Tuning an antibody against 3-demethoxyubiquinol 3-hydroxylase

Our target is 3-demethoxyubiquinol 3-hydroxylase from Alphaproteobacteria, an enzyme of ubiquinone biosynthesis. The site is a helical surface formed mainly by two stretches of the chain, rich in glutamate and dotted with lysines and histidines.

Here is the target sequence: MLDKTHIHNIIRVDHAGEYGAKRIYEGQIDFIKNPAMKMQIKEMLEHELEHLEYFENKIKTDHIRPTILLPFWHVAGYGLGAVTALLGDKMAMACTAAVETVIESHYQKQLDELAEGELKNSITKFQADEAHHKEIAIEEKALEAPLYGVFAKLIKTGSKTAIWLSERF

And here is the starting binder, an antibody Fv: VH: EVQLVESGGGLVQPGGSLRLSCAASGFTISHRRMSWVRQAPGKGLEWVATIPRRRGGTYYLDSVKGRFTISRDSSKNTLYLQMNSLRAEDTAVYYCAPDDRYYFLYWGQGTLVTVSS VL: DIQMTQSPSSLSASVGDRVTITCKASQNIRNRLAWYQQKPGKAPKTLIYLTSLLQTGVPSRFSGSGSGTDFTLTISSLQPEDFATYFCLQTDRYPLTFGQGTKVEIK

The two are predicted to dock like this:
């Protein structure tokens, strides 16, 4: 059984992660040229907006402080999405695959410690959505992006750092 | 409280057309994926069509592609299924349901469509 | 398309029995499987989604397990109100497909 402070931290960091994912997809949408790919990214964005709405409601209802780092994620997420989309479809999808892998893993750690209840059920559904986004990215040739291994490692490290910072601030 | 009320079913001859309606209350239909599922009398369940929230493609069962069109009117909070070129095998109870990508959240009582000469 | 095969197609059991229904997918569907209960003349009711998550209001005697291609619905102690037909549904990819159903009769 987790105490109230720990639950608030979970919601705070998940809110930040969903907000960052939203901004990444918005940046990709603005600069991706392939119309079919743009439609897929818009669909993934809609899923992230559903997740974000859930956590925003929890923040309001439970009087939880959102992370003070949101302005940074607002700019950094968009920048990452835009730059990777400008580098092509495969680079955009490599970014998506790497980020979703970190988020999926992060949700799994939370699910391992959460008690049965509404929050755990919601995060389980959100994790399934993130896994689906990763699958789409891989199907769209994410693993074929130039220097995928190095690029993915950089994105994953950055995403883990952003989560760590959002948990604390 | 969530309610889904299907309507528009009835008897129609082969080759005819019907438009089914599903009036939703207790949630906003444009905020959810929506699906039609049918069940022939004495038979199992068969998914028919899905419309996403705002973006993405609609999906159809192969046997109804080109004949059925799923749509919604957000101002009326109503889901539609336009069924053209109806065949005897389309005879079923038609249910509408919000689709949470992993299960159907709620089900209406259904509306019966009978296709017979 | 993914074919969903349920076993058995029907069964009879006594109140209090442990009942197990299986569902096999023709391809890996990960954990994207739901279970539905349908009583005669009624709309289906969701019991379980994502293999093992119990829908709100569903009694705890219902449980789900499995992964990949093999899935199980278990009723730990069958009650008179559990007389119904049960369907599995895969939600991994379109077209969404149901199993053919398992009719559970109370002896």

Numbering runs sequentially along each chain. Antibody residues carry a VH or VL label, and unlabelled residues belong to the target. Every structure and outcome here is computed, so a prediction, never an assay, decides how each variant fares.

At the outset, VH Arg33 forms a salt bridge with Glu43, and VH Arg53 does so with Glu46 and Glu50. VH Asp100, Arg101 and Tyr102 reach across His47, Glu50, Lys125, Ala128 and Asp129, while VL meets the stretch from Thr124 to Glu135. This design is the current lead, and each variant is built on and compared with the lead of the moment.

We begin with VH R33S, and the variant is predicted to bind less strongly than the current lead. Serine is too short, and has no charge, to reproduce the CDR-H1 salt bridge with Glu43. That loss is a plausible cause, although the variant has no reliable pose to inspect.

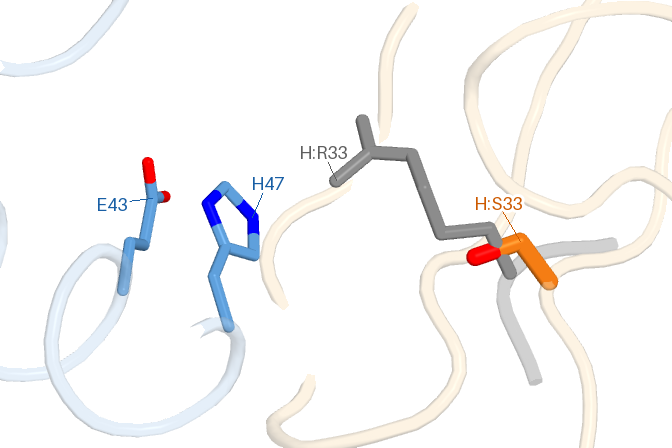
VH R33S beside Glu43 and His47, with the old side chain gray, the new one orange and target residues blue, as in all the close-ups. The close-ups each come from a single predicted structure, whose polar contacts are dashed; the text counts only contacts that most of the models share.

With VH R54Y + VH R101P + VL Y49N, the binder is expected to bind far less avidly. In the lead, VH Arg54 rests against Glu46 and framework residue VL Tyr49 against Lys125. VH Arg101, in CDR-H3, hydrogen-bonds to His47 and pairs with Glu50 and Asp129. Proline can offer none of that polar chemistry and constrains the loop, but with simultaneous edits and no trustworthy pose, we cannot assign blame.

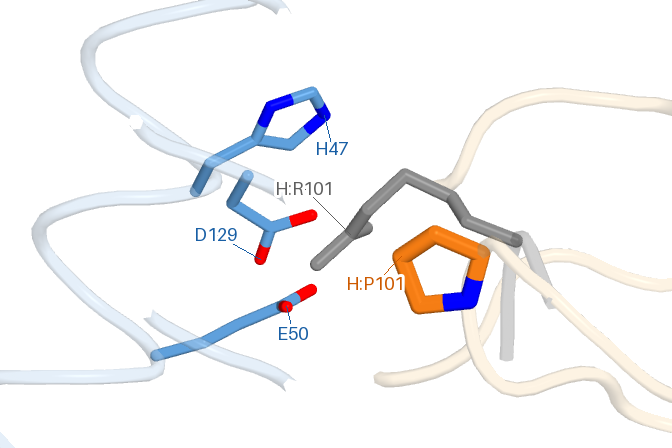
VH R101P near His47, Glu50 and Asp129, with the variant laid onto the earlier design's pose.

Should VH R101K + VL R30H + VL Y49H be adopted, the prediction is that the target will be held more weakly. Lysine keeps the charge but lacks arginine's broad, forked tip, which suits bridging several partners. Histidine, mostly neutral, is an unlikely substitute for VL Arg30 in its salt bridge with Glu135, and the ring beside Lys125 changes too. Any of these might matter, and the pose is again uncertain.

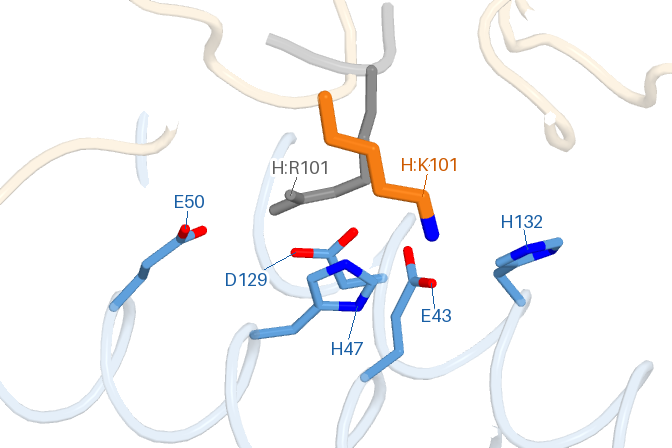
VH R101K with Glu43, His47, Glu50, Asp129 and His132.

Probably, VH Y103D leaves the binder binding less tightly, by the model's reckoning. This CDR-H3 tyrosine only grazes Lys125, so its contacts do not explain the drop, and no dependable pose emerges. Perhaps the ring supports the loop, or extra negative charge is unwelcome near so acidic a surface.

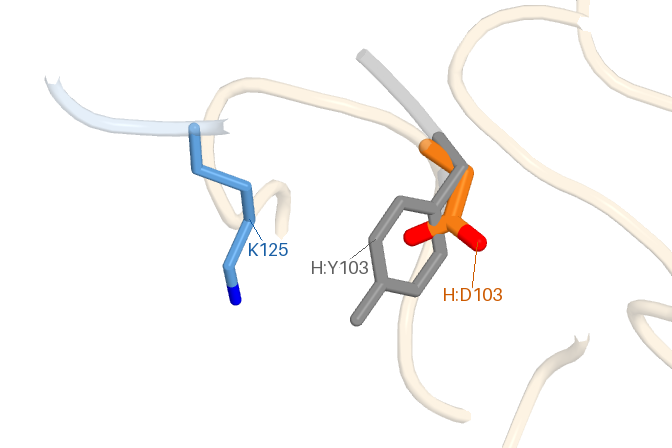
VH Y103D near Lys125, with the variant laid onto the earlier design's pose.

For VH R53S, predicted affinity is diminished. The CDR-H2 arginine pairs with Glu46 and Glu50 and lies against the latter. The serine variant cannot be placed with confidence, but the natural inference is that these neighbouring glutamates want a long, positive partner. The starting design is still the current lead.

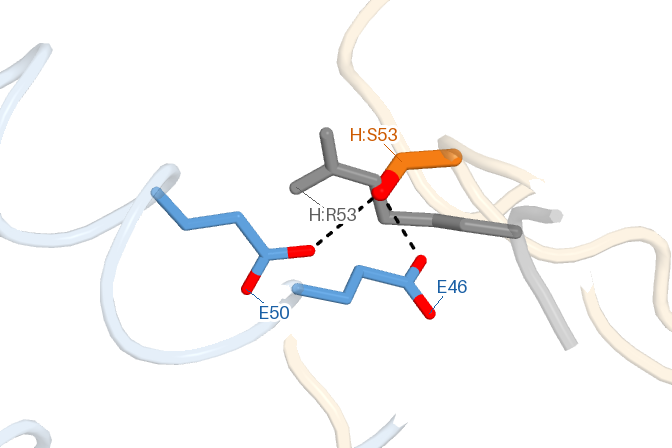
VH R53S beside Glu46 and Glu50.

Variant VH R55S + VH R101H + VL L54M behaves in the model as roughly equivalent to the current lead, and is not kept. VH Ser55 makes no lasting contact, where arginine pressed against the like-charged Lys42, and VL Met54 loses the leucine's faint touch on Asn121. The antibody takes a different pose, in which VH His101 hydrogen-bonds to His132 and Glu135. So VH Arg101 can be replaced, at least in this company and with another way of docking.

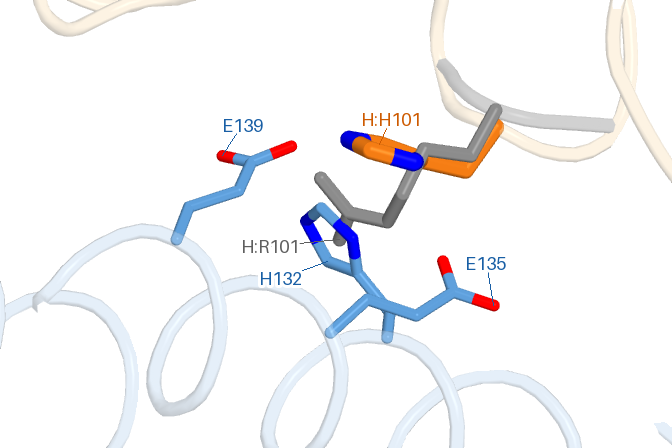
VH R101H with His132, Glu135 and Glu139, the old binder laid onto the new pose.

Next comes VH H31Y + VH R33I + VH Y102F, predicted to bind about as strongly as the current lead. VH position 31 has no stable contact either way, and VH Ile33 gives up the bridge to Glu43. VH Phe102 still lies on Ala128 and Asp129 but, lacking a hydroxyl, loses the hydrogen bonds. The pose shifts, with VH Arg53 leaving its salt bridges to rest on Glu43 and VL Leu53 reaching Asn121. Evidently the VH Arg33 bridge is dispensable in some settings. These edits are set aside.

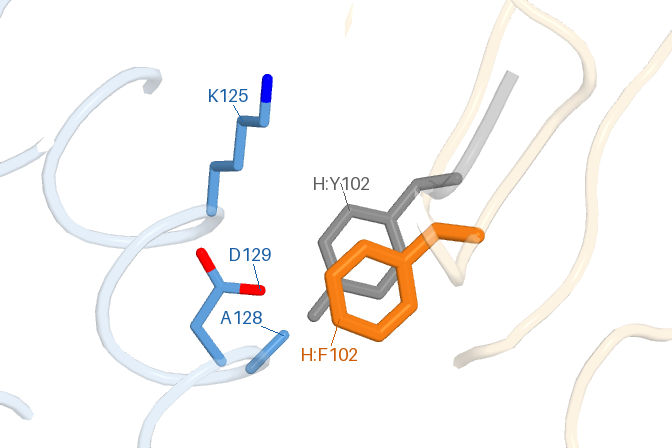
VH Y102F with Lys125, Ala128 and Asp129.

With VH R55L, the binder is expected to bind far more avidly. Arginine at this CDR-H2 position put a positive charge beside Lys42. Leucine nestles against Lys42, Leu45 and Glu46, and its backbone hydrogen-bonds to Glu46. Around it, VH Arg54 gains a salt bridge with Glu53, the VH Gly57 backbone bonds to Glu43, and VH Tyr102 settles against Lys125.

The likely lesson is that leucine both removes a repulsion and covers a greasy patch, since even lysine and glutamate have hydrocarbon stems. Serine also removed the charge without a gain, though other edits accompanied it. VH R55L becomes the current lead.

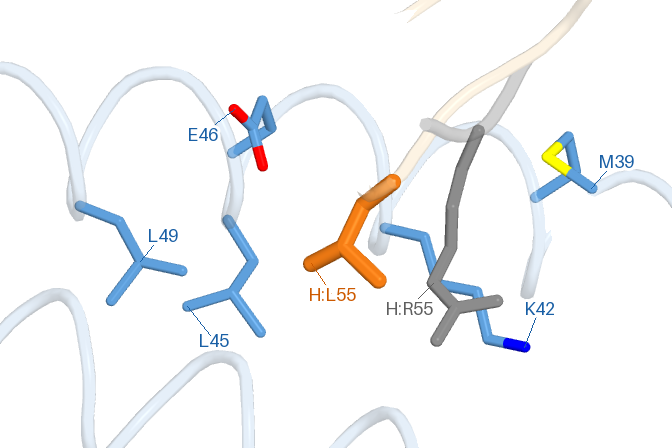
VH R55L among Met39, Lys42, Leu45, Glu46 and Leu49.

Should VL R93N be adopted, the modelled hold on the target will be weaker. The CDR-L3 arginine has no persistent contact in the lead, and asparagine merely brushes His132. Elsewhere, VL Arg32 comes off His132 and the bond from VH Gly57 to Glu43 disappears. The cost may be indirect, or may reflect lost long-range attraction to the acidic surface.

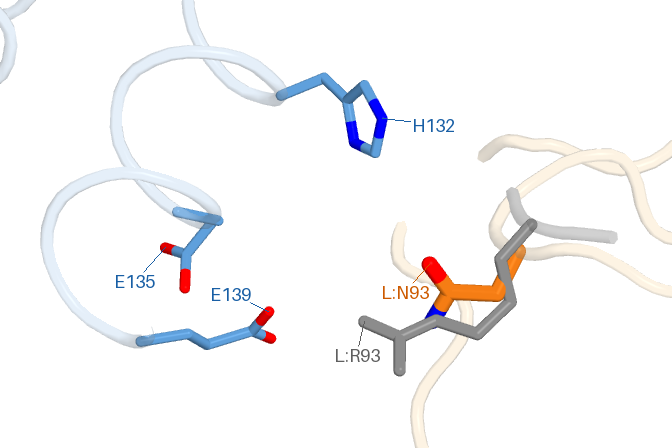
VL R93N with His132, Glu135 and Glu139.

According to the model, VH R54H + VL R32F + VL D92K probably leaves the binder binding more tightly. In CDR-L3, VL Asp92 sat close to the like-charged Glu135, whereas lysine forms a salt bridge with it and leans on His132. In CDR-L1, VL Phe32 trades a hydrogen bond to the Ala128 backbone for packing against Ala128, while staying on His132. VH His54 surrenders the Glu53 bridge and only skims Glu46.

Meanwhile VH Arg33 gains a bridge to Glu50, and VH Tyr102 and VL Arg30 shed some contacts. The charge reversal is an appealing explanation, but no variant isolates it. All three edits pass into the current lead.

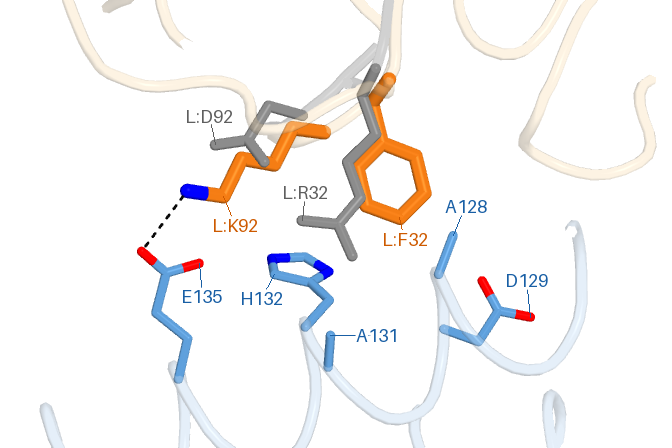
VL R32F + VL D92K with Ala128, Asp129, Ala131, His132 and Glu135.

For VH P52T, computed affinity falls below that of the current lead. The CDR-H2 proline has no regular target contact, while threonine touches Glu46, and the backbones of VH Arg53 and VH His54 now bond to that glutamate. However, VH Arg53 loses its salt bridge and packing there, and VH Gly57 lets go of Glu43. Proline may be holding the loop in a useful shape that the new contacts cannot make up for.

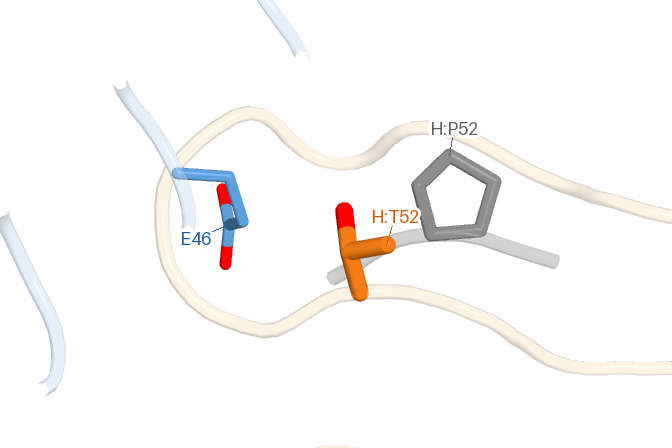
VH P52T beside Glu46.

Variant VL L53S behaves as a compromised binder in the prediction. The CDR-L2 leucine sits against Thr124, which serine scarcely reaches. With no other contact changing, the simplest reading is that this small nonpolar contact is worth having.

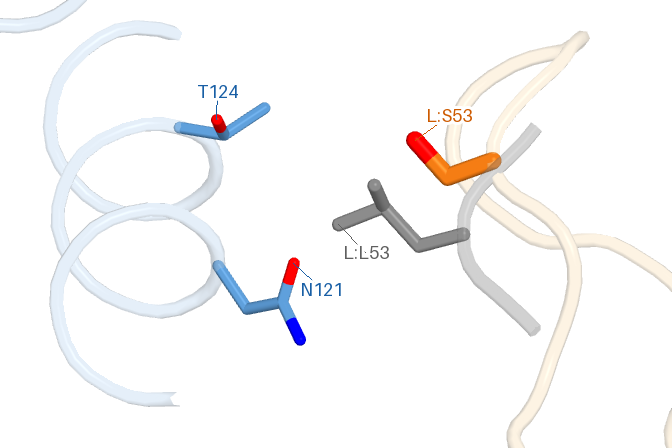
VL L53S with Asn121 and Thr124.

When VH L55Y + VH Y59R + VL L53I is assessed, it is predicted to bind less strongly than the current lead. VH Tyr55 keeps Lys42 and Glu46 but exchanges Leu45 for Leu49. VH Tyr59 packed against Glu43 and hydrogen-bonded to it, and arginine replaces both with a salt bridge. VL Ile53 keeps Thr124 and adds Asn121. VH Arg53 and VH His54 gain contacts, but the VH Gly57 bond to Glu43 goes. We cannot single out a culprit, though a new salt bridge clearly guarantees nothing.

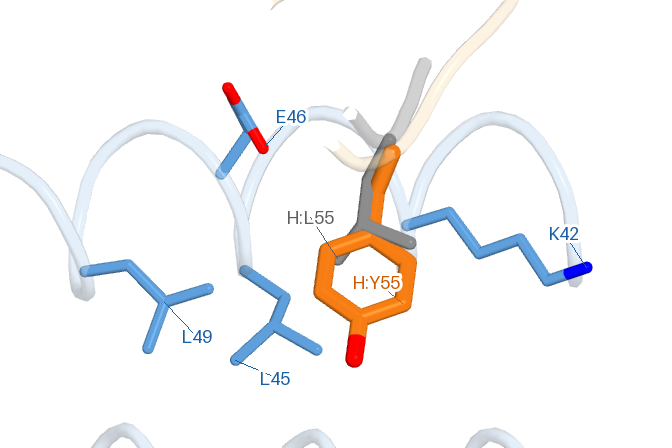
VH L55Y with Lys42, Leu45, Glu46 and Leu49.

With VH H54F + VH Y102W + VL N31D, the binder is expected to bind far less avidly. VH Phe54 gains contact with Glu46 and Leu49, and VL position 31 hardly touches Ala128 before or after. VH Trp102 stays on Lys125 and Asp129 and reaches Phe126, but loses tyrosine's hydrogen bonds to Asp129 and the Lys125 backbone. VH Arg33 picks up Glu46, while VH Arg53 loses its bridge there and VH Leu55 leaves Lys42. Since phenylalanine at VH 102 also lost hydrogen bonds in a variant that held level, bulk, the added acid or a disturbed CDR-H2 may be involved.

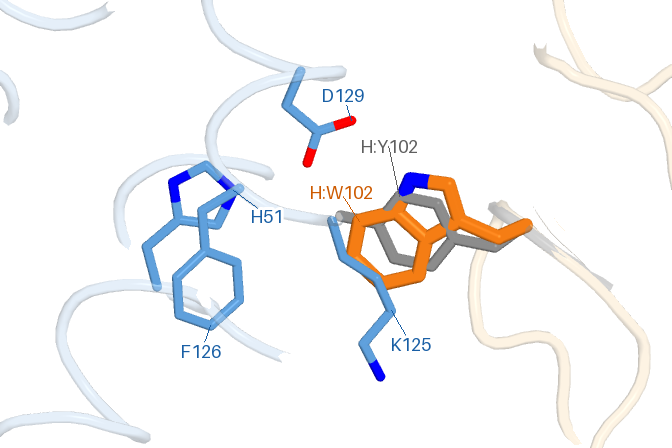
VH Y102W with His51, Lys125, Phe126 and Asp129.

The best design overall therefore carries VH R54H + VH R55L + VL R32F + VL D92K. It is predicted to bind far more strongly than the start, with a confidently modelled interface.

Here is its sequence: VH: EVQLVESGGGLVQPGGSLRLSCAASGFTISHRRMSWVRQAPGKGLEWVATIPRHLGGTYYLDSVKGRFTISRDSSKNTLYLQMNSLRAEDTAVYYCAPDDRYYFLYWGQGTLVTVSS VL: DIQMTQSPSSLSASVGDRVTITCKASQNIRNFLAWYQQKPGKAPKTLIYLTSLLQTGVPSRFSGSGSGTDFTLTISSLQPEDFATYFCLQTKRYPLTFGQGTKVEIK

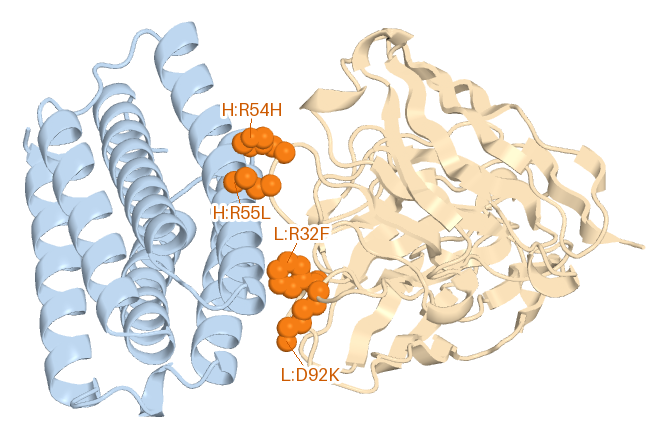
The whole final complex, with the target pale blue, the binder pale orange and side chains that differ from the start shown as orange spheres.

So what does this target want? The predictions favor positive side chains facing its acids: VH Arg33 at Glu50, VH Arg53 at Glu46 and Glu53, and VH Arg101 at Glu50 and Asp129. On the light chain, VL Arg30 meets Glu104, VL Lys92 meets Glu135, and VL Arg93 meets Glu139. Charge has to match locally, though, and Lys125 takes an acid, VH Asp100.

Between the charges, they favor well-fitted nonpolar groups, above all VH Leu55 on Lys42, Leu45 and Glu46, and also VL Leu53 on Thr124. The preferred design has VL Phe32 over Ala128 and His132, and tyrosines that both pack and hydrogen-bond, VH Tyr59 at Glu43 and VH Tyr102 at Lys125 and Asp129.

They argue against like charges beside Lys42 and, less certainly, Glu135, against trimming contact residues to serine, and against assuming that bigger rings help. Finally, they favor keeping VH Pro52 and VH Tyr103, which hardly meet the target but may hold the binding loops in shape.